# Nanobody mutations against a DC-UbP/UBTD2 N-terminal domain-containing protein

Target, a DC-UbP/UBTD2 N-terminal domain-containing protein from the CS clade: MGCASSTPVEEGTTGSNPFDALPAKEKPTKQYARPKWKSQEPMTLSQLQKKREEFWDTQPHYGGDRNIWDALKAACEADQETAKLLIESAGIIVAAHDMTVCYDERGAKYELPKYVLSEPVNLAKDQ

Starting nanobody, numbered sequentially along the chain: QVQLQESGGGLVQPGGSLRLSCAASGSVVSSSHVGWYRQAPGKQREPVAISLNNGGTAYAEPVKGRFTISRDNAQNKVYLQMNSLKPEDTAVYYCWLRRVSSGAESWGQGTQVTVSS

Predicted starting complex, target first:
């Protein structure tokens, strides 16, 4: 997880702001759809929740603004309209249509794994 | 189960003010995200103002600068101060609470706000 503005594209050109070099699929958007994905190994809801808790507990230690991480967590746990309000009020720029790539107003990058954004299509039942 | 009860709605002229209150059962406001949503006739319910448990706030664009969410953790209450009210603010306003630890949500029954001359 990086806060560096240049990580998704390494252009090396002078004078570019971090958003000019973004891949086409990472263009800014105001549609905050959740990704559809399949886990490589089926997981239960309990395992998913534990994995999510570990992500949110650890990522702010590696960089980024704590307030942005807090807003992103609340947004990921919210419905679409509430997530939109939280993201826009925090000045967060969603650069991928499925919310997996976000930036703050300073250009710091916040990458969200699909598992904090939605349940996998192959979610297993808890035993 | 957290119960939420709104009060303070009513009829007000354009440009007027109202203060909505929400009383929560139990001592849960300090450990929760809280907010206000509204639903106008013929529209879907939408978020208006959110106060995150960490103190951050968020406001829908049409209400920024006019509405202020606040909370009183000691009295277990949530407030929405609504100033410079407009006819488009007419809606049923719902108090909302989500426990941070469990994600459990609670909703109030709503209070009507009508802005009309």
């Amino acid at each position: 997880m990086g806060c560096a503005s240049s990580t998704p594209v390494e252009e090396g050109t002078t004078g570019s702001n971090p958003f000019d070099a973004l891949p086409a699929k990472e263009k800014p958007t105001k549609q905050y759809a959740r990704p559809k994905w399949k886990s490589q190994e089926p997981m239960t809801l309990s395992q998913l929740q534990k994995k999510r808790e570990e992500f949110w507990d650890t990522q702010p230690h590696y960089g980024g603004d704590r307030n942005i991480w807090d807003a992103l967590k609340a947004a990921c746990e919210a419905d679409q309209e509430t997530a939109k309000l939280l993201i826009e009020s925090a000045g967060i720029i969603v650069a991928a249509h499925d919310m997996t790539v976000c930036y703050d107003e300073r250009g710091a990058k916040y990458e969200l794994p699909k598992y904090v954004l939605s349940e996998p299509v192959n979610l297993a039942k808890d035993q | 189960q957290v119960q939420l009860q709104e009060s303070g709605g009513g009829l007000v002229q354009p440009g007027g003010s109202l203060r909505l209150s929400c009383a929560a059962s139990g001592s849960v406001v300090s450990s929760s995200h809280v907010g206000w949503y509204r639903q106008a006739p013929g529209k879907q319910r939408e978020p208006v103002a959110i106060s995150l448990n960490n103190g951050g706030t968020a406001y829908a664009e049409p209400v920024k600068g006019r509405f202020t969410i606040s909370r009183d953790n000691a009295q277990n209450k949530v407030y929405l101060q609504m100033n410079s009210l407009k006819p488009e603010d007419t809606a049923v306003y719902y108090c909302w609470l989500r426990r941070v630890s469990s994600g459990a949500e609670s909703w109030g029954q709503g209070t009507q706000v009508t802005v009309s001359s």

All structures and binding effects described here were computed, and none was measured.

## Step 1: p.Ile50Trp

The mutation p.Ile50Trp was predicted to diminish binding greatly. In the starting design, the first reference, Ile50 of CDR2 lay against the target's helical residues Leu85 and Leu86. With tryptophan, the complex could not be modelled reliably. The indole was probably too bulky for a space that suited a compact aliphatic group.

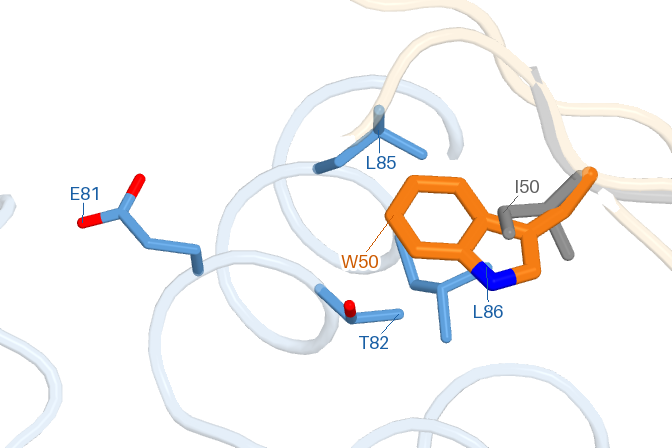
p.Ile50Trp overlaid on the reference pose near Glu81, Thr82, Leu85 and Leu86, with the old side chain gray, the new one orange and target residues blue. Dashes in these pictures mark polar contacts in a single prediction; a bond that most other predictions lack is treated as absent in the text.

## Step 2: p.Ile50Ser + p.Asn54Tyr

Predicted binding was far weaker with p.Ile50Ser + p.Asn54Tyr, and no dependable pose emerged. Serine removed most of the hydrocarbon facing the two target leucines, while tyrosine enlarged a CDR2 residue that had only grazed the target's Asn67 and Asp70. Either could have been responsible.

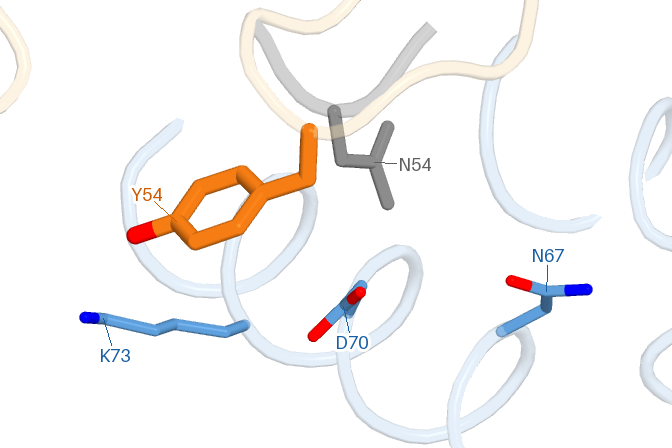
p.Asn54Tyr overlaid on the reference pose, with target Asn67, Asp70 and Lys73.

## Step 3: p.Ala58Val

With p.Ala58Val, predicted binding fell sharply. The methyl group of Ala58, in CDR2, had rested on the target's Leu85 and Leu86, and the valine variant could not be placed with confidence. Such a response to two extra carbons suggested a very close fit.

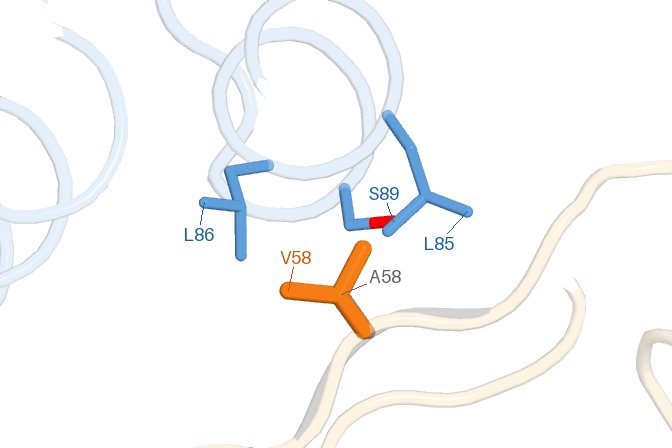
p.Ala58Val superimposed on the reference pose beside target Leu85, Leu86 and Ser89.

## Step 4: p.Asn54Asp + p.Tyr59Asp

The pair p.Asn54Asp + p.Tyr59Asp was predicted to diminish binding. Asp54 pressed against the target's Asp70, bringing two negative charges together. Further along CDR2, Tyr59 had made a backbone hydrogen bond to the target's Ser89, whereas Asp59 merely brushed Leu85 and Ser89. Repulsion was a plausible cause, although the two effects were not separated.

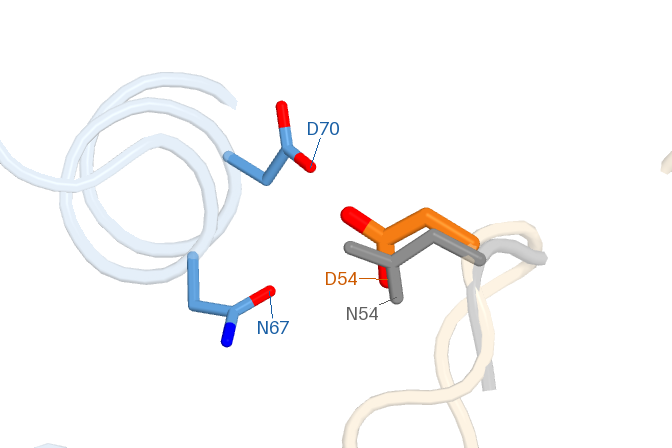
p.Asn54Asp with target Asn67 and Asp70.

## Step 5: p.Tyr59Val + p.Arg99Leu

Predicted binding was stronger with p.Tyr59Val + p.Arg99Leu, which became the reference. Val59 also gave up the hydrogen bond to Ser89 and made only glancing contact with it and Leu85, so that bond appeared dispensable. Position 99, in CDR3, had no persistent target contact before or after. The contacts did not explain the gain, and neither mutation could be credited alone.

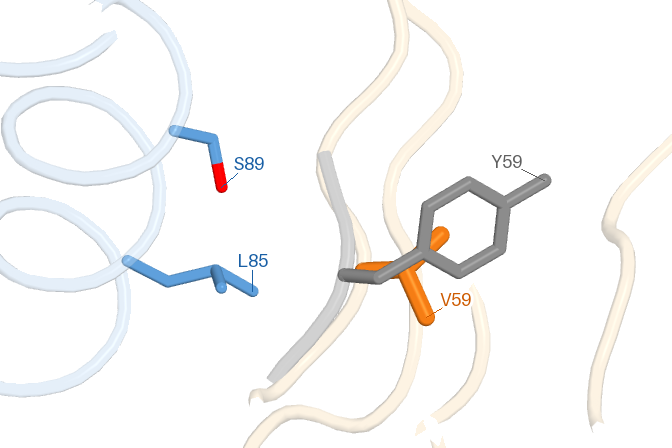
p.Tyr59Val with target Leu85 and Ser89.

## Step 6: p.Ile50Tyr + p.Ala58Leu

Combining p.Ile50Tyr + p.Ala58Leu made predicted binding much weaker. In the new reference, Ile50 met the target's Thr82 and Leu86, and Ala58 met Leu85 and Leu86. The variant had no trustworthy pose, perhaps because two larger side chains crowded the same stretch of helix.

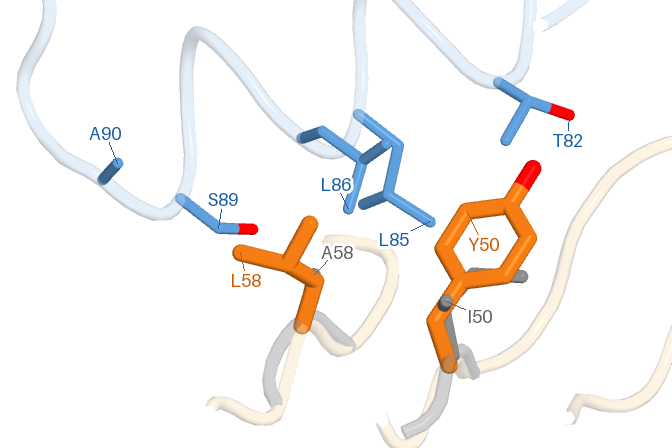
p.Ile50Tyr + p.Ala58Leu overlaid on the reference pose, with target Thr82, Leu85, Leu86, Ser89 and Ala90.

## Step 7: p.Arg98Lys

Predicted binding was essentially unchanged by p.Arg98Lys, and arginine was retained. Arg98, in CDR3, had leaned on the target's Glu77 and hydrogen-bonded to its backbone. Lysine kept the bond without the packing, suggesting that either long, positively charged donor could serve beside this acidic residue.

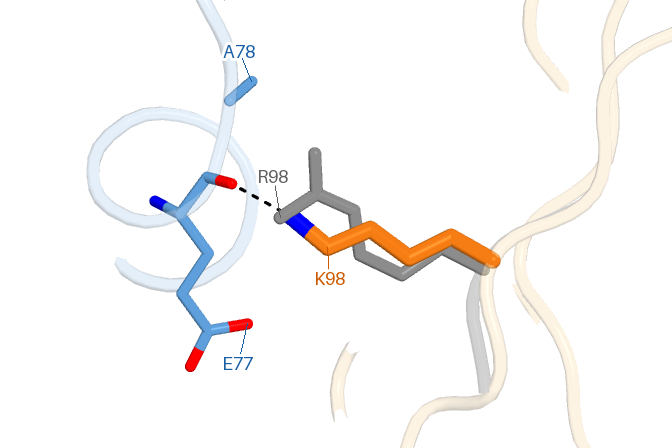
p.Arg98Lys with target Glu77 and Ala78.

## Step 8: p.Thr57His

The mutation p.Thr57His gave weaker predicted binding. Threonine and histidine at this CDR2 position both just skimmed the target's Ser89, so the contacts offered no explanation.

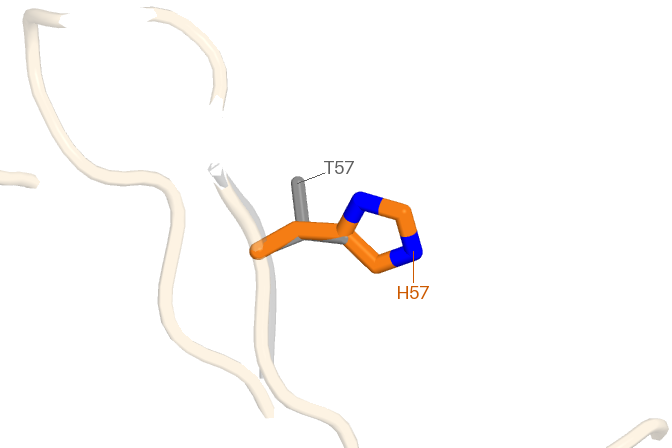
p.Thr57His, with no target residue near enough to be drawn.

## Step 9: p.Ala58Leu

On its own, p.Ala58Leu was predicted to diminish binding severely. Alanine's snug contact with the target's Leu85 and Leu86 gave way to an unreliable model. The leucine was thus enough to cause a loss like that of step 6, even with Ile50 intact.

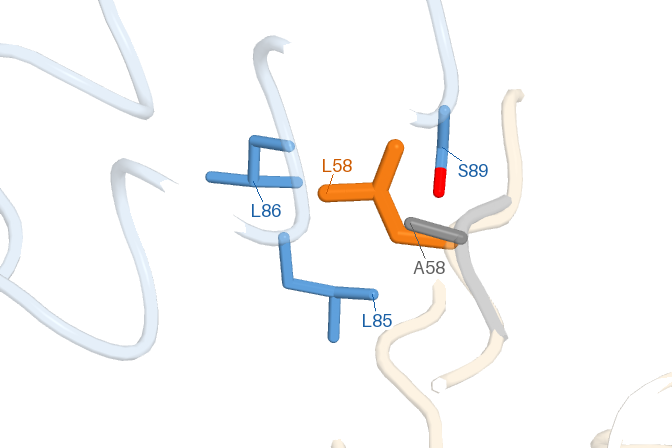
p.Ala58Leu superimposed on the reference pose beside target Leu85, Leu86 and Ser89.

## Step 10: p.Ala58Met

Predicted binding was also far weaker with p.Ala58Met. Methionine is unbranched and flexible, yet it too yielded no credible pose where alanine had fitted against the two target leucines. That pointed to size, more than branching, as the obstacle.

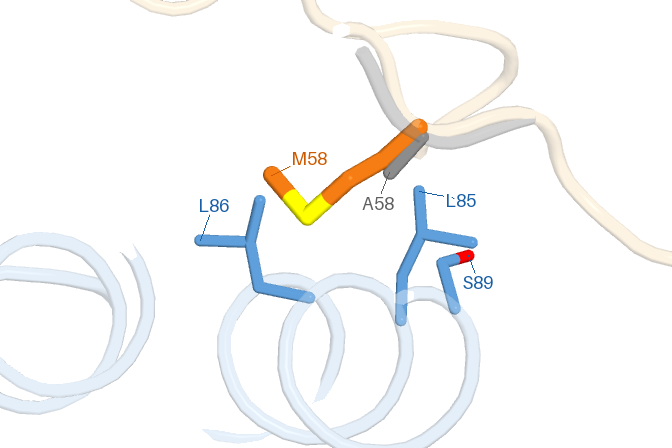
p.Ala58Met overlaid on the reference pose, with target Leu85, Leu86 and Ser89.

## Step 11: p.Ile50Arg + p.Leu52Thr

A large drop in predicted binding followed p.Ile50Arg + p.Leu52Thr, and the pose became uncertain. Ile50 had contacted the target's Thr82 and Leu86, and Leu52, also in CDR2, had covered Ala74 and Leu86. Introducing a charge and a shorter, polar group probably suited this largely nonpolar surface poorly, though their shares of the loss were unknown.

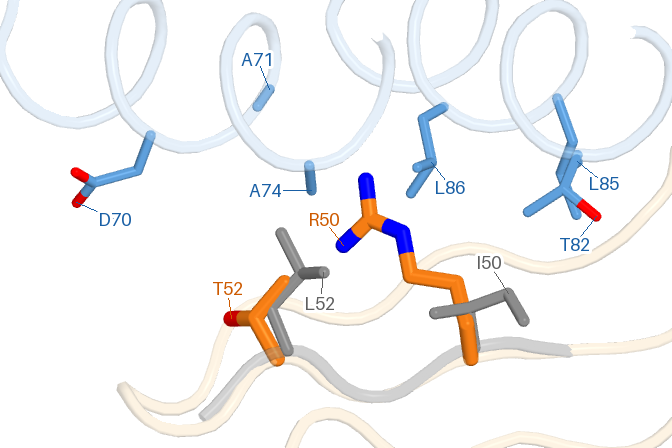
p.Ile50Arg + p.Leu52Thr overlaid on the reference pose, with target Asp70, Ala71, Ala74, Thr82, Leu85 and Leu86.

## Step 12: p.Ala104Pro

The mutation p.Ala104Pro was predicted to boost binding and was carried into the reference. Neither residue at this CDR3 position held a lasting contact with the target, but the pose shifted. Proline restricts the backbone and may have acted through the loop's shape, an idea the contacts could not confirm.

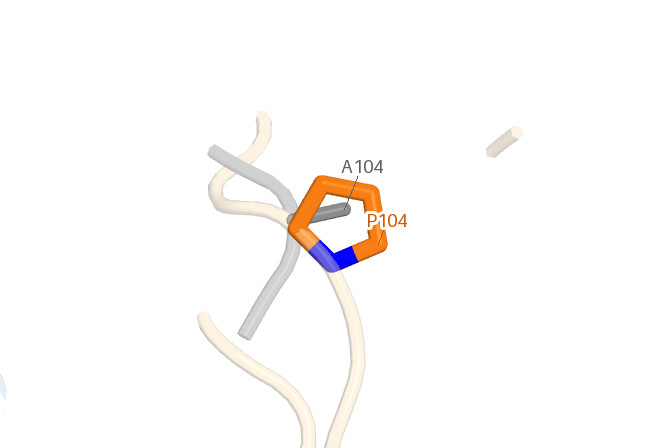
p.Ala104Pro, with no target residue close enough to appear.

## Step 13: p.His33Phe

With p.His33Phe, predicted binding was stronger, and this variant became the reference. His33, in CDR1, had scarcely reached the target's Ala74, whereas phenylalanine lay against Asp70, Ala71, Ala74 and Leu86. A more hydrophobic side chain probably suited that patch better.

The pose moved again. The nanobody's Tyr37 gained packing against Thr82, Ile50 against Leu85, and Leu52 against Ser89. Meanwhile Leu52 left Ala71 and Leu86, and Ala58 also lost Leu86, so the benefit may have reflected the whole rearrangement.

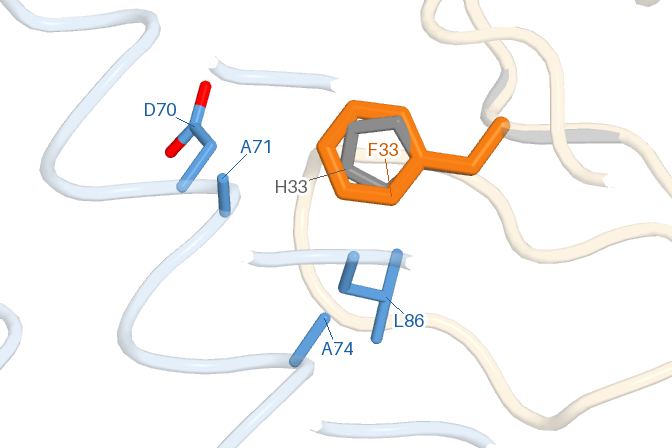
p.His33Phe, with the previous binder laid onto the new pose and target Asp70, Ala71, Ala74 and Leu86 drawn.

## Step 14: p.Ala58Leu

Against this reference, p.Ala58Leu again left predicted binding far weaker. This time a pose was obtained, with leucine touching the same target residues as alanine: Leu85, Glu88 and Ser89. Those contacts did not account for the loss, but the extra bulk won no new partners, consistent with a site that favored a small residue.

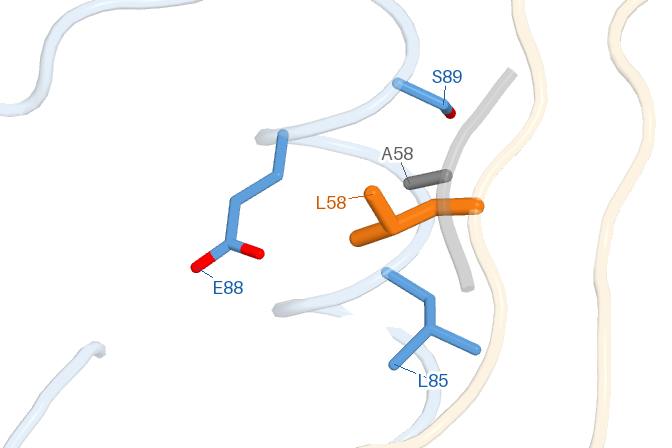
p.Ala58Leu with target Leu85, Glu88 and Ser89.

## Step 15: p.Phe33Ile

The mutation p.Phe33Ile left predicted binding about the same, so phenylalanine stayed. Isoleucine kept the contact with the target's Leu86 but lost Asp70, Ala71 and Ala74, and the nanobody's Tyr37 no longer packed against Thr82. Hydrophobic contact with Leu86 may therefore have mattered more than the ring's wider coverage.

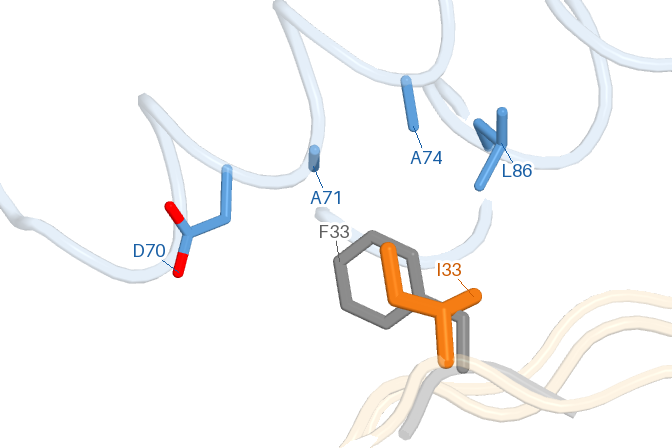
p.Phe33Ile with target Asp70, Ala71, Ala74 and Leu86.

## The final design and what the target favors

The best design came from step 13 and carried p.His33Phe + p.Tyr59Val + p.Arg99Leu + p.Ala104Pro. Its interface was modelled confidently, and its predicted binding was far stronger than that of the starting nanobody.

Final sequence: QVQLQESGGGLVQPGGSLRLSCAASGSVVSSSFVGWYRQAPGKQREPVAISLNNGGTAVAEPVKGRFTISRDNAQNKVYLQMNSLKPEDTAVYYCWLRLVSSGPESWGQGTQVTVSS

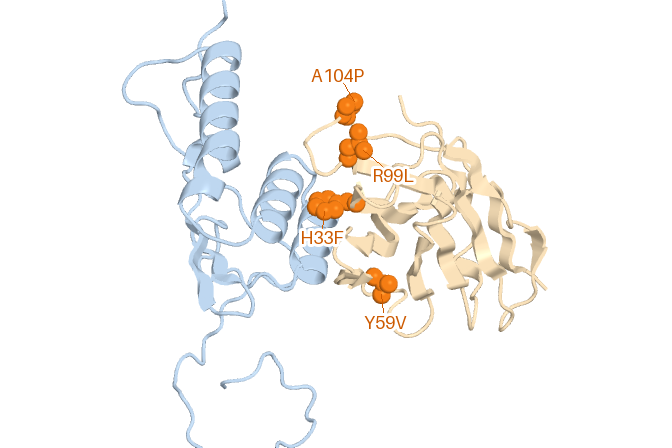
The final complex, with the target pale blue, the nanobody pale orange and the side chains that differ from the start as orange spheres.

The predictions favored a close, hydrophobic fit to the target's helices around Leu85 and Leu86. On the nanobody, that meant phenylalanine or isoleucine at 33, isoleucine at 50 and a small alanine at 58. Leu52 ended up against the target's Ser89 and Ala90. Two framework residues, never varied, also contributed contacts: Tyr37 hydrogen-bonded to Thr82, and Pro47 rested on Glu81, Thr82 and Leu85.

Beside the target's Glu77, the models accepted arginine or lysine at nanobody position 98, with Arg98 forming a salt bridge in the final complex. Nearby, the nanobody's Val100 contacted the target's Asp70. Pro104 and the Val59 and Leu99 pair were also favored, despite little or no direct contact.

The predictions argued most clearly against enlarging Ala58 or putting tryptophan at 50, and they also disfavored histidine at 57. Other replacements of Ile50, threonine at 52, tyrosine at 54 and aspartates at 54 and 59 fared poorly, but were tested only in pairs. Placing an acid beside the target's acidic residues looked unfavorable, and one such pairing, nanobody Glu46 near target Glu81, remained untested in the final design.